Q: The target is a bacterial anti-sigma factor antagonist.

Target sequence: MKESKAMEITMTRENERVHIKIMGDIDETGAEDLKRCFLGLDTIAIKEAVLDFKMVHYIGSAGIGKLLLLYKDLAIHGGKITIEHVSKQVYDMLKVVKLDSIFNIKQA

Starting minibinder: MTAEERRLERQLALAAEVFREVVGDDLAEFRRVMEEVRRLRRAGRSTAEQIAVLQIAIIAYLREDIADRRLGRPRRNR

Predicted starting complex, target first:
Amino acid sequence: MKESKAMEITMTRENERVHIKIMGDIDETGAEDLKRCFLGLDTIAIKEAVLDFKMVHYIGSAGIGKLLLLYKDLAIHGGKITIEHVSKQVYDMLKVVKLDSIFNIKQA
Amino acid sequence: MTAEERRLERQLALAAEVFREVVGDDLAEFRRVMEEVRRLRRAGRSTAEQIAVLQIAIIAYLREDIADRRLGRPRRNR
Repeated sequence: MKESKAMEITMTRENERVHIKIMGDIDETGAEDLKRCFLGLDTIAIKEAVLDFKMVHYIGSAGIGKLLLLYKDLAIHGGKITIEHVSKQVYDMLKVVKLDSIFNIKQA
Repeated sequence: MTAEERRLERQLALAAEVFREVVGDDLAEFRRVMEEVRRLRRAGRSTAEQIAVLQIAIIAYLREDIADRRLGRPRRNR
């Protein structure tokens, strides 16, 4: 049931919106934790996934990849992704790869 | 090779794995983008730049693929 390893994830759903709080850095292990979390989502029914990056100080290519795969699953049905409380350092990195062109990214 | 260089090379490999998964059966597009990444490498461009180019290509591919799927059309841009 609980898959707390290097990173803890909390999920709360309100109708067609899900809030996902990520408690740790998104390295390769964290990316696999994200994948497991995302597989449990009803992506057809969700219109917005809000990811809280307040406790996220690093995200690597594997993590970005899991976000892109979630985007593919949601956007086909009109869903969107918002990332909140993004630190300046993480925000600048995400802008370099143009993730802000497909996600709504809000700095802390 | 430094620890930082090894880490960036692993990040590049992971990004390529994502792109491979994203394109599915569209192997021509995967090959085209990976040839561009290899060209940047041969030209001495940094691993960080190679990662950025690859991830930007993934995003561009996804935007077109999603648009086609929502319209029920085969992929038209290659």

A: Nothing here is measured: all structures and effects on binding are model predictions.

Q: With the start as the parent sequence, what does I51->N/I66->Y do in the binder's third helix?

A: It is a large predicted loss. I66 rests against the target's Y71, A75 and I76, whereas tyrosine finds no lasting partner, perhaps because its ring fits poorly there. N51 gains a hydrogen bond to the backbone of target V96, but the binder shifts and loses bonds to target E28 and S61. Either mutation could be responsible.

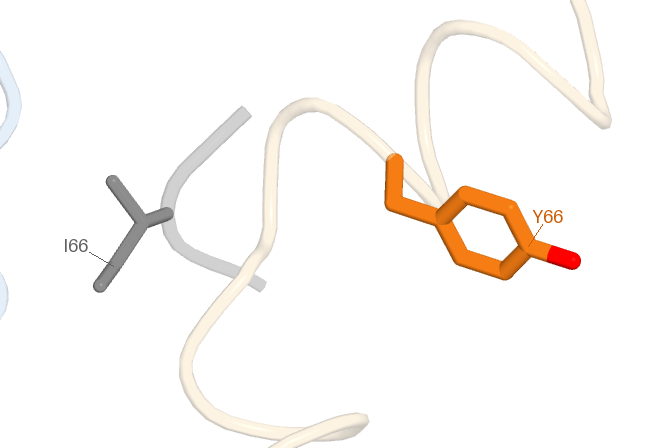
I66->Y, with the old binder overlaid on the new pose, the old side chain gray and the new orange; target residues, blue in close-ups, are too distant to appear. Only one of the repeated predictions is pictured each time, with dashes for its possible hydrogen bonds; the description keeps to bonds found in a majority of the models.

Q: What about R10->K/L62->G?

A: This candidate is less likely to bind, by the model. In the first helix, K10 drops the salt bridge to target E28. In the third, glycine removes leucine's packing against target L68 and K72 and may loosen the helix. The binder docks differently.

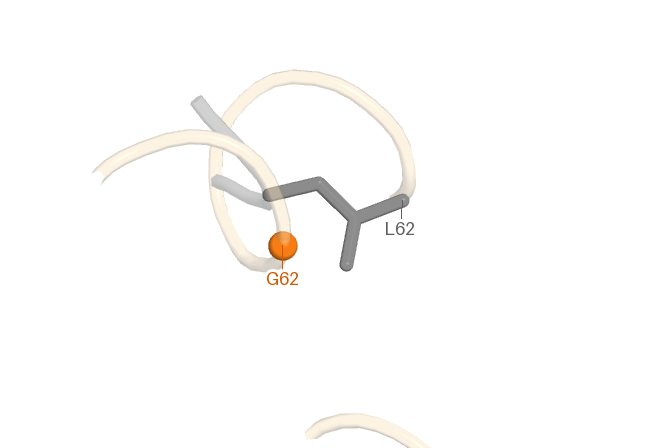
L62->G, with the old binder overlaid on the new pose and no target residue in range.

Q: And R10->E/A52->I?

A: Predicted binding is about unchanged. I52, in the third helix, leans on target V96, which alanine only grazes, while E10 puts a negative charge beside target E28 in place of the salt bridge. The effects may cancel, or both may be small.

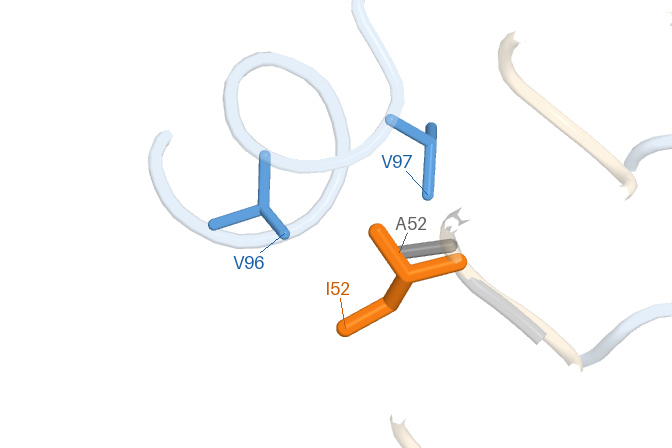
A52->I beside target V96 and V97.

Q: How does Q11->R/R63->Y fare?

A: It is computed to be neutral. R11 gives up glutamine's hydrogen bonds to target S61 and lies against target V96 as the binder shifts. Y63 trades arginine's contact with target I102 for packing and a hydrogen bond with target Y71, which may compensate.

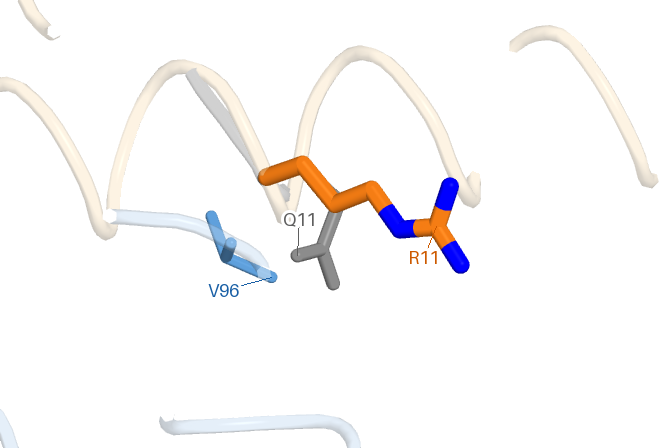
Q11->R near target V96, with the old binder overlaid on the new pose.

Q: What happens with A15->Y/R70->H?

A: The pair is predicted to diminish binding. Unlike the small alanine, Y15 reaches from the first helix to target V96 and V97, but the binder moves, breaking bonds from its R10 and Q11. In the third helix, R70 hydrogen-bonds to the target backbone at A75 and I76; the shorter histidine keeps only the bond to I76.

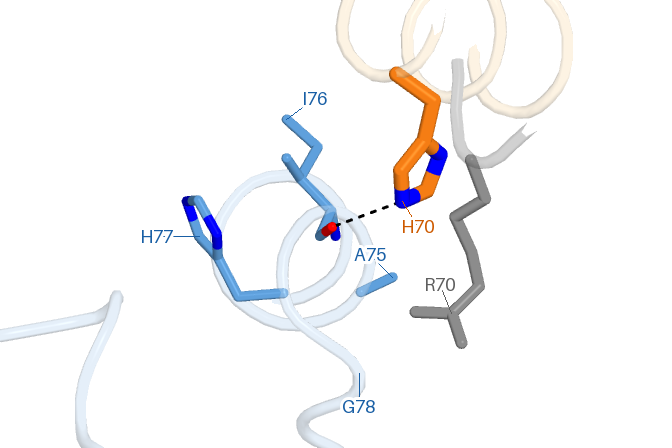
R70->H with target A75, I76, H77 and G78.

Q: And L14->V/R70->Q?

A: The model finds binding about as likely as before. Binder position 14 moves from target E28 to A62, and Q70 loses arginine's backbone bonds. New packing by the binder's I59 and L62 on target L68, V97 and Y71 may make up the difference.

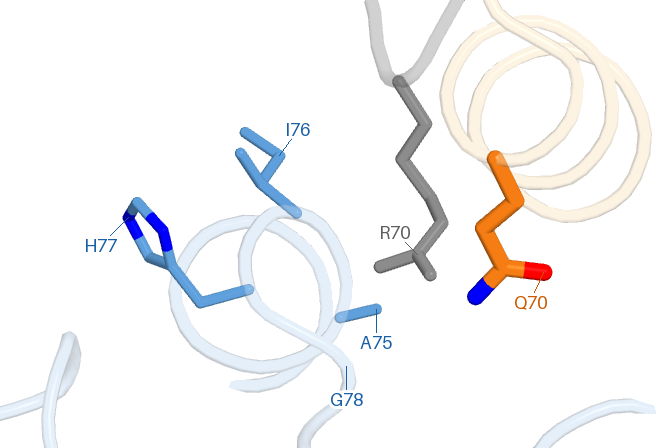
R70->Q with target A75, I76, H77 and G78.

Q: What does D65->Y/I66->T do?

A: It makes little predicted difference. Y65 lies against target K72, which aspartate hardly reaches, while the smaller T66 keeps only target A75 of isoleucine's three partners. The binder shifts, its first helix exchanging polar bonds for hydrophobic contact with target V96 and I64.

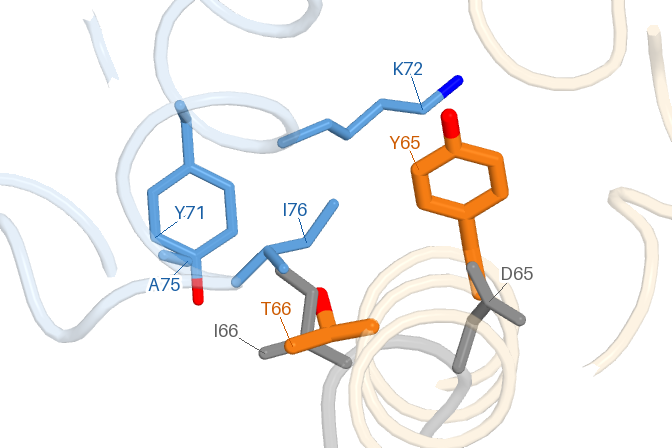
I66->T and D65->Y with target Y71, K72, A75 and I76.

Q: How about R7->W/R63->A?

A: That is computed to be unfavorable. R7, early in the first helix, only brushes target Y58, and tryptophan finds no stable contact. Alanine loses the contact between binder R63 and target I102, plausibly for lack of reach, and the pose shifts.

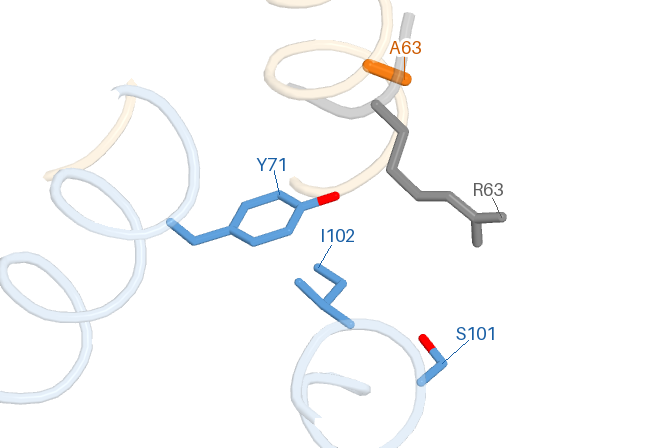
R63->A with target Y71, S101 and I102.

Q: And R63->P/I66->V?

A: This is a predicted loss. P63 leaves target I102 and scarcely meets Y71, while V66 loses the target patch that isoleucine covers. Proline also lacks the backbone hydrogen that a helix uses for bonding, so it may distort the third helix.

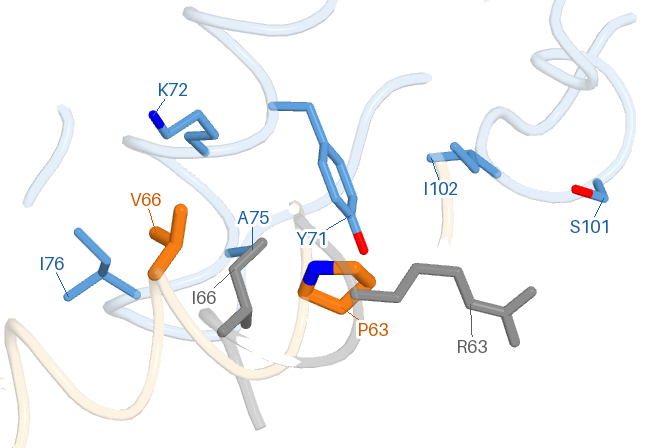
I66->V and R63->P with target Y71, K72, A75, I76, S101 and I102.

Q: What comes of R10->Y/I51->T?

A: It is predicted to boost binding and becomes the parent sequence. Y10 forfeits the salt bridge to target E28, and T51 only skims target V96, so their own contacts do not explain the gain. The binder settles differently: its Q11 and L14 meet target V96, and its E17 replaces Q11 in bonding to target S61. Similar shifts occur in candidates that do not improve, however.

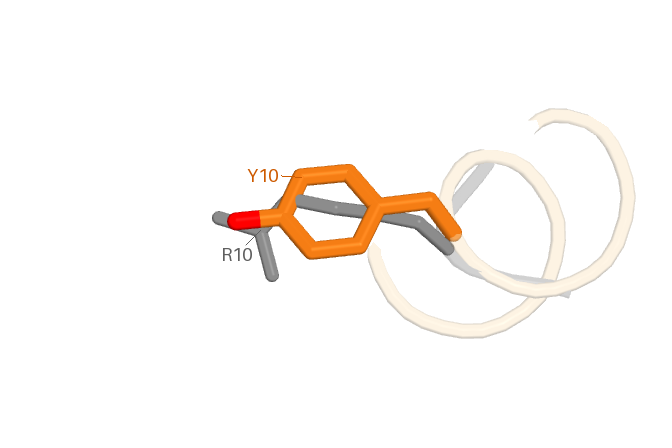
R10->Y, with the old binder overlaid on the new pose and no target residue in range.

Q: On this parent sequence, what does I58->W/N77->Y do?

A: Binding becomes less likely, by the model. In the third helix, I58 touches target V97, while tryptophan also reaches target L68, K98, L99 and I102. Yet binder V18 and L62 lose contacts, suggesting that the bulky ring displaces its neighbors. Y77, in a binder loop, holds nothing steadily.

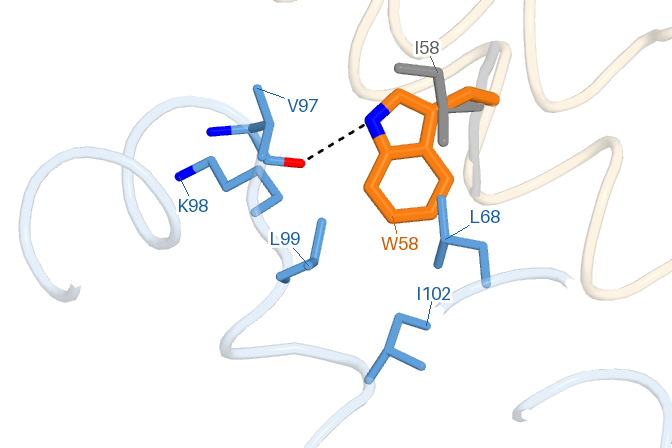
I58->W among target L68, V97, K98, L99 and I102.

Q: And Q55->W/I66->Q?

A: The pair is computed to be strongly unfavorable. The model cannot place the binder reliably, so the new contacts are unknown. In the parent sequence, Q55 hydrogen-bonds to the backbone of target V96 and I66 covers a largely hydrophobic patch; bulk at the first or polarity at the second could be disruptive.

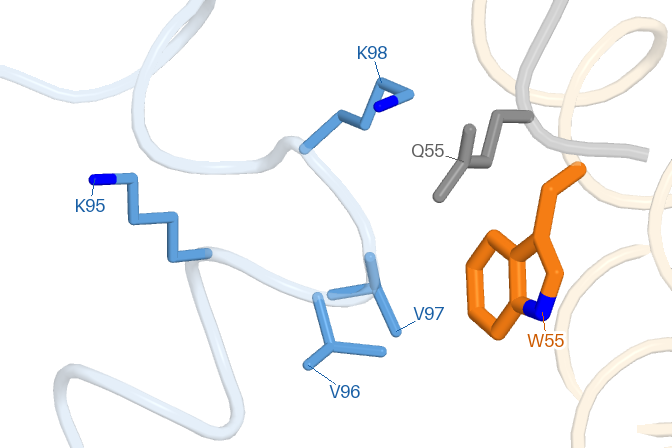
Q55->W with target K95, V96, V97 and K98.

Q: What about Q11->V/R70->M?

A: A predicted loss results. V11 preserves the packing against target V96. Methionine still touches target I76 but cannot donate arginine's hydrogen bonds, and binder D65 loses its packing against target K72. The missing bonds may contribute, though the R70->Q candidate tolerates their absence.

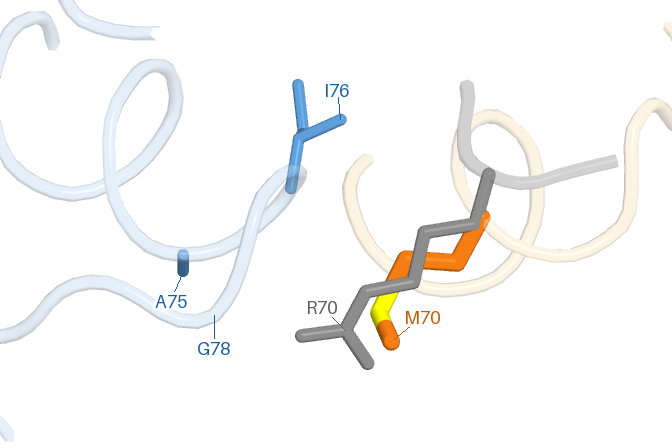
R70->M with target A75, I76 and G78.

Q: How does D65->S/R69->Y compare?

A: It comes out about level in the model, so the parent sequence stays. S65 still touches target K72 but loses the salt bridge. Y69 removes a positive charge near that lysine and adds a hydrogen bond to target H77, possibly an even trade.

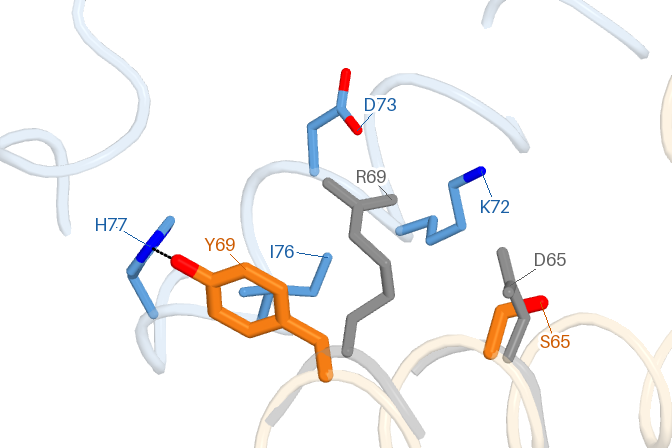
R69->Y and D65->S with target K72, D73, I76 and H77.

Q: And R7->E/A48->K?

A: These mutations are predicted to diminish binding. Neither position holds the target before or after, so direct contacts offer no explanation. Elsewhere, binder E21 loses its salt bridge to target K66, and binder I66 slips off target I76.

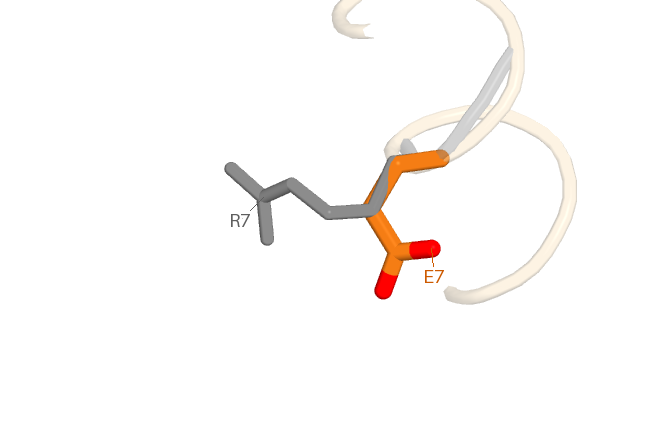
R7->E, with no target residue near enough to show.

Q: What does E21->S/R70->W do?

A: It makes binding far less likely, by the model. Short, uncharged serine loses the first helix's salt bridge to target K66 and its packing against A62. W70 retains target I76 but drops the backbone bond to A75. Weakening two separate polar attachments together may explain the size of the loss.

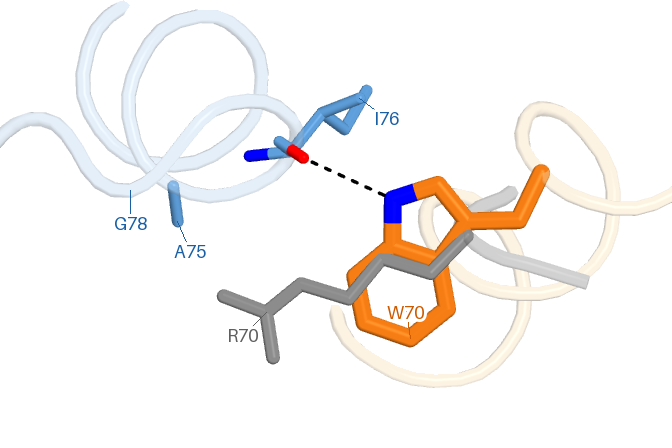
R70->W with target A75, I76 and G78.

Q: How about E17->W/I66->P?

A: The predicted loss is large, and no dependable binding arrangement emerges. Tryptophan replaces the glutamate that bonds to target S61. Proline replaces the isoleucine that covers target Y71, K72, A75 and I76, and may bend the third helix. Their effects cannot be separated.

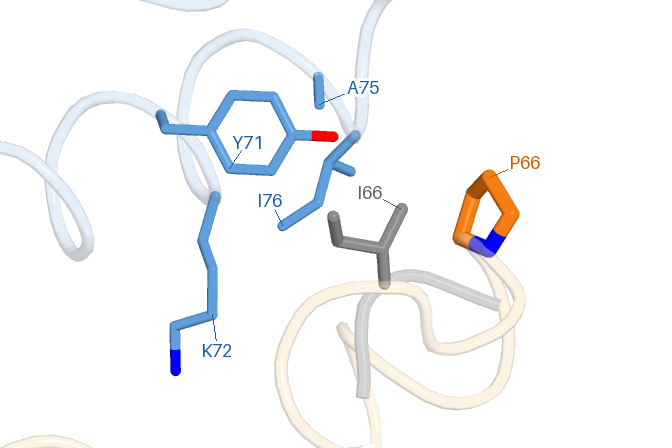
I66->P, overlaid on the parent's pose, with target Y71, K72, A75 and I76.

Q: And E17->G/I59->H?

A: This is a predicted gain, and both mutations are kept. In the third helix, H59 exchanges isoleucine's contact with target I102 for a hydrogen bond to the backbone of target V97 and packing against K98. G17 gives up the bond to target S61. Histidine may suit the available backbone there, although neither mutation is examined alone.

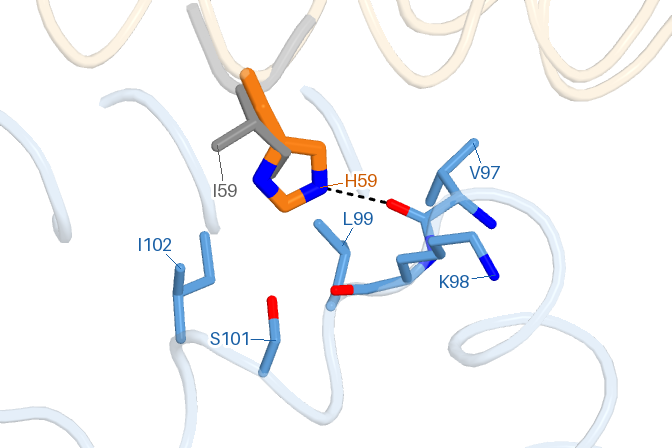
I59->H with target V97, K98, L99, S101 and I102.

Q: Which candidate ranks highest overall?

A: The one carrying R10->Y/E17->G/I51->T/I59->H, which the model finds far more likely to bind than the start.

Its sequence: MTAEERRLEYQLALAAGVFREVVGDDLAEFRRVMEEVRRLRRAGRSTAEQTAVLQIAIHAYLREDIADRRLGRPRRNR

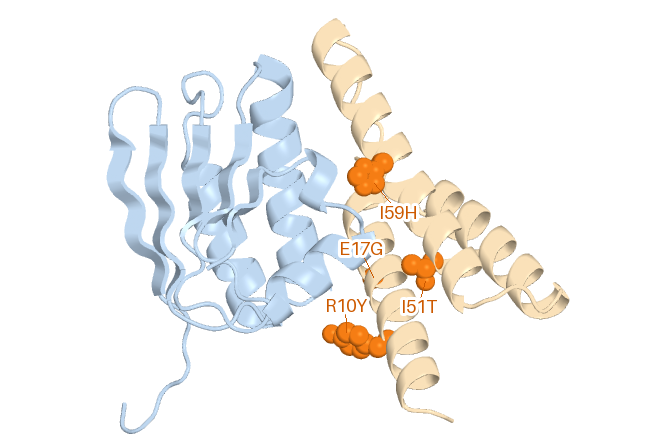
The final complex, with the target pale blue, the binder pale orange and side chains that differ from the start as orange spheres.

Q: What does this target want from a binder?

A: The predictions favor two helices that combine hydrophobic packing with a few polar attachments. On the binder's first helix, Y10, Q11, L14 and V18 cover target M93, V96, V97, I64 and S61, while acidic E21 pairs with target K66. On the third, the hydrogen-bond donors Q55 and H59 meet the target backbone at V96 and V97. Medium-sized aliphatic side chains at binder 58, 62 and 66 fit against target V97, L68, Y71, K72 and A75. Further along, binder D65 and R69 pair with target K72 and D73, respectively, and binder R70 bonds to the target backbone at A75 and I76.

Because the mutations come in pairs, the cautions are tentative. The predictions disfavor candidates with proline in the third helix, tryptophan at binder 55 or 58, glycine at 62 or serine at 21. Most replacements of binder I66 and R70 accompany losses, with threonine and glutamine the respective neutral exceptions. The salt bridge to target E28 and the hydrogen bonds to target S61 appear dispensable, and extra contacts from a larger side chain do not ensure a predicted gain.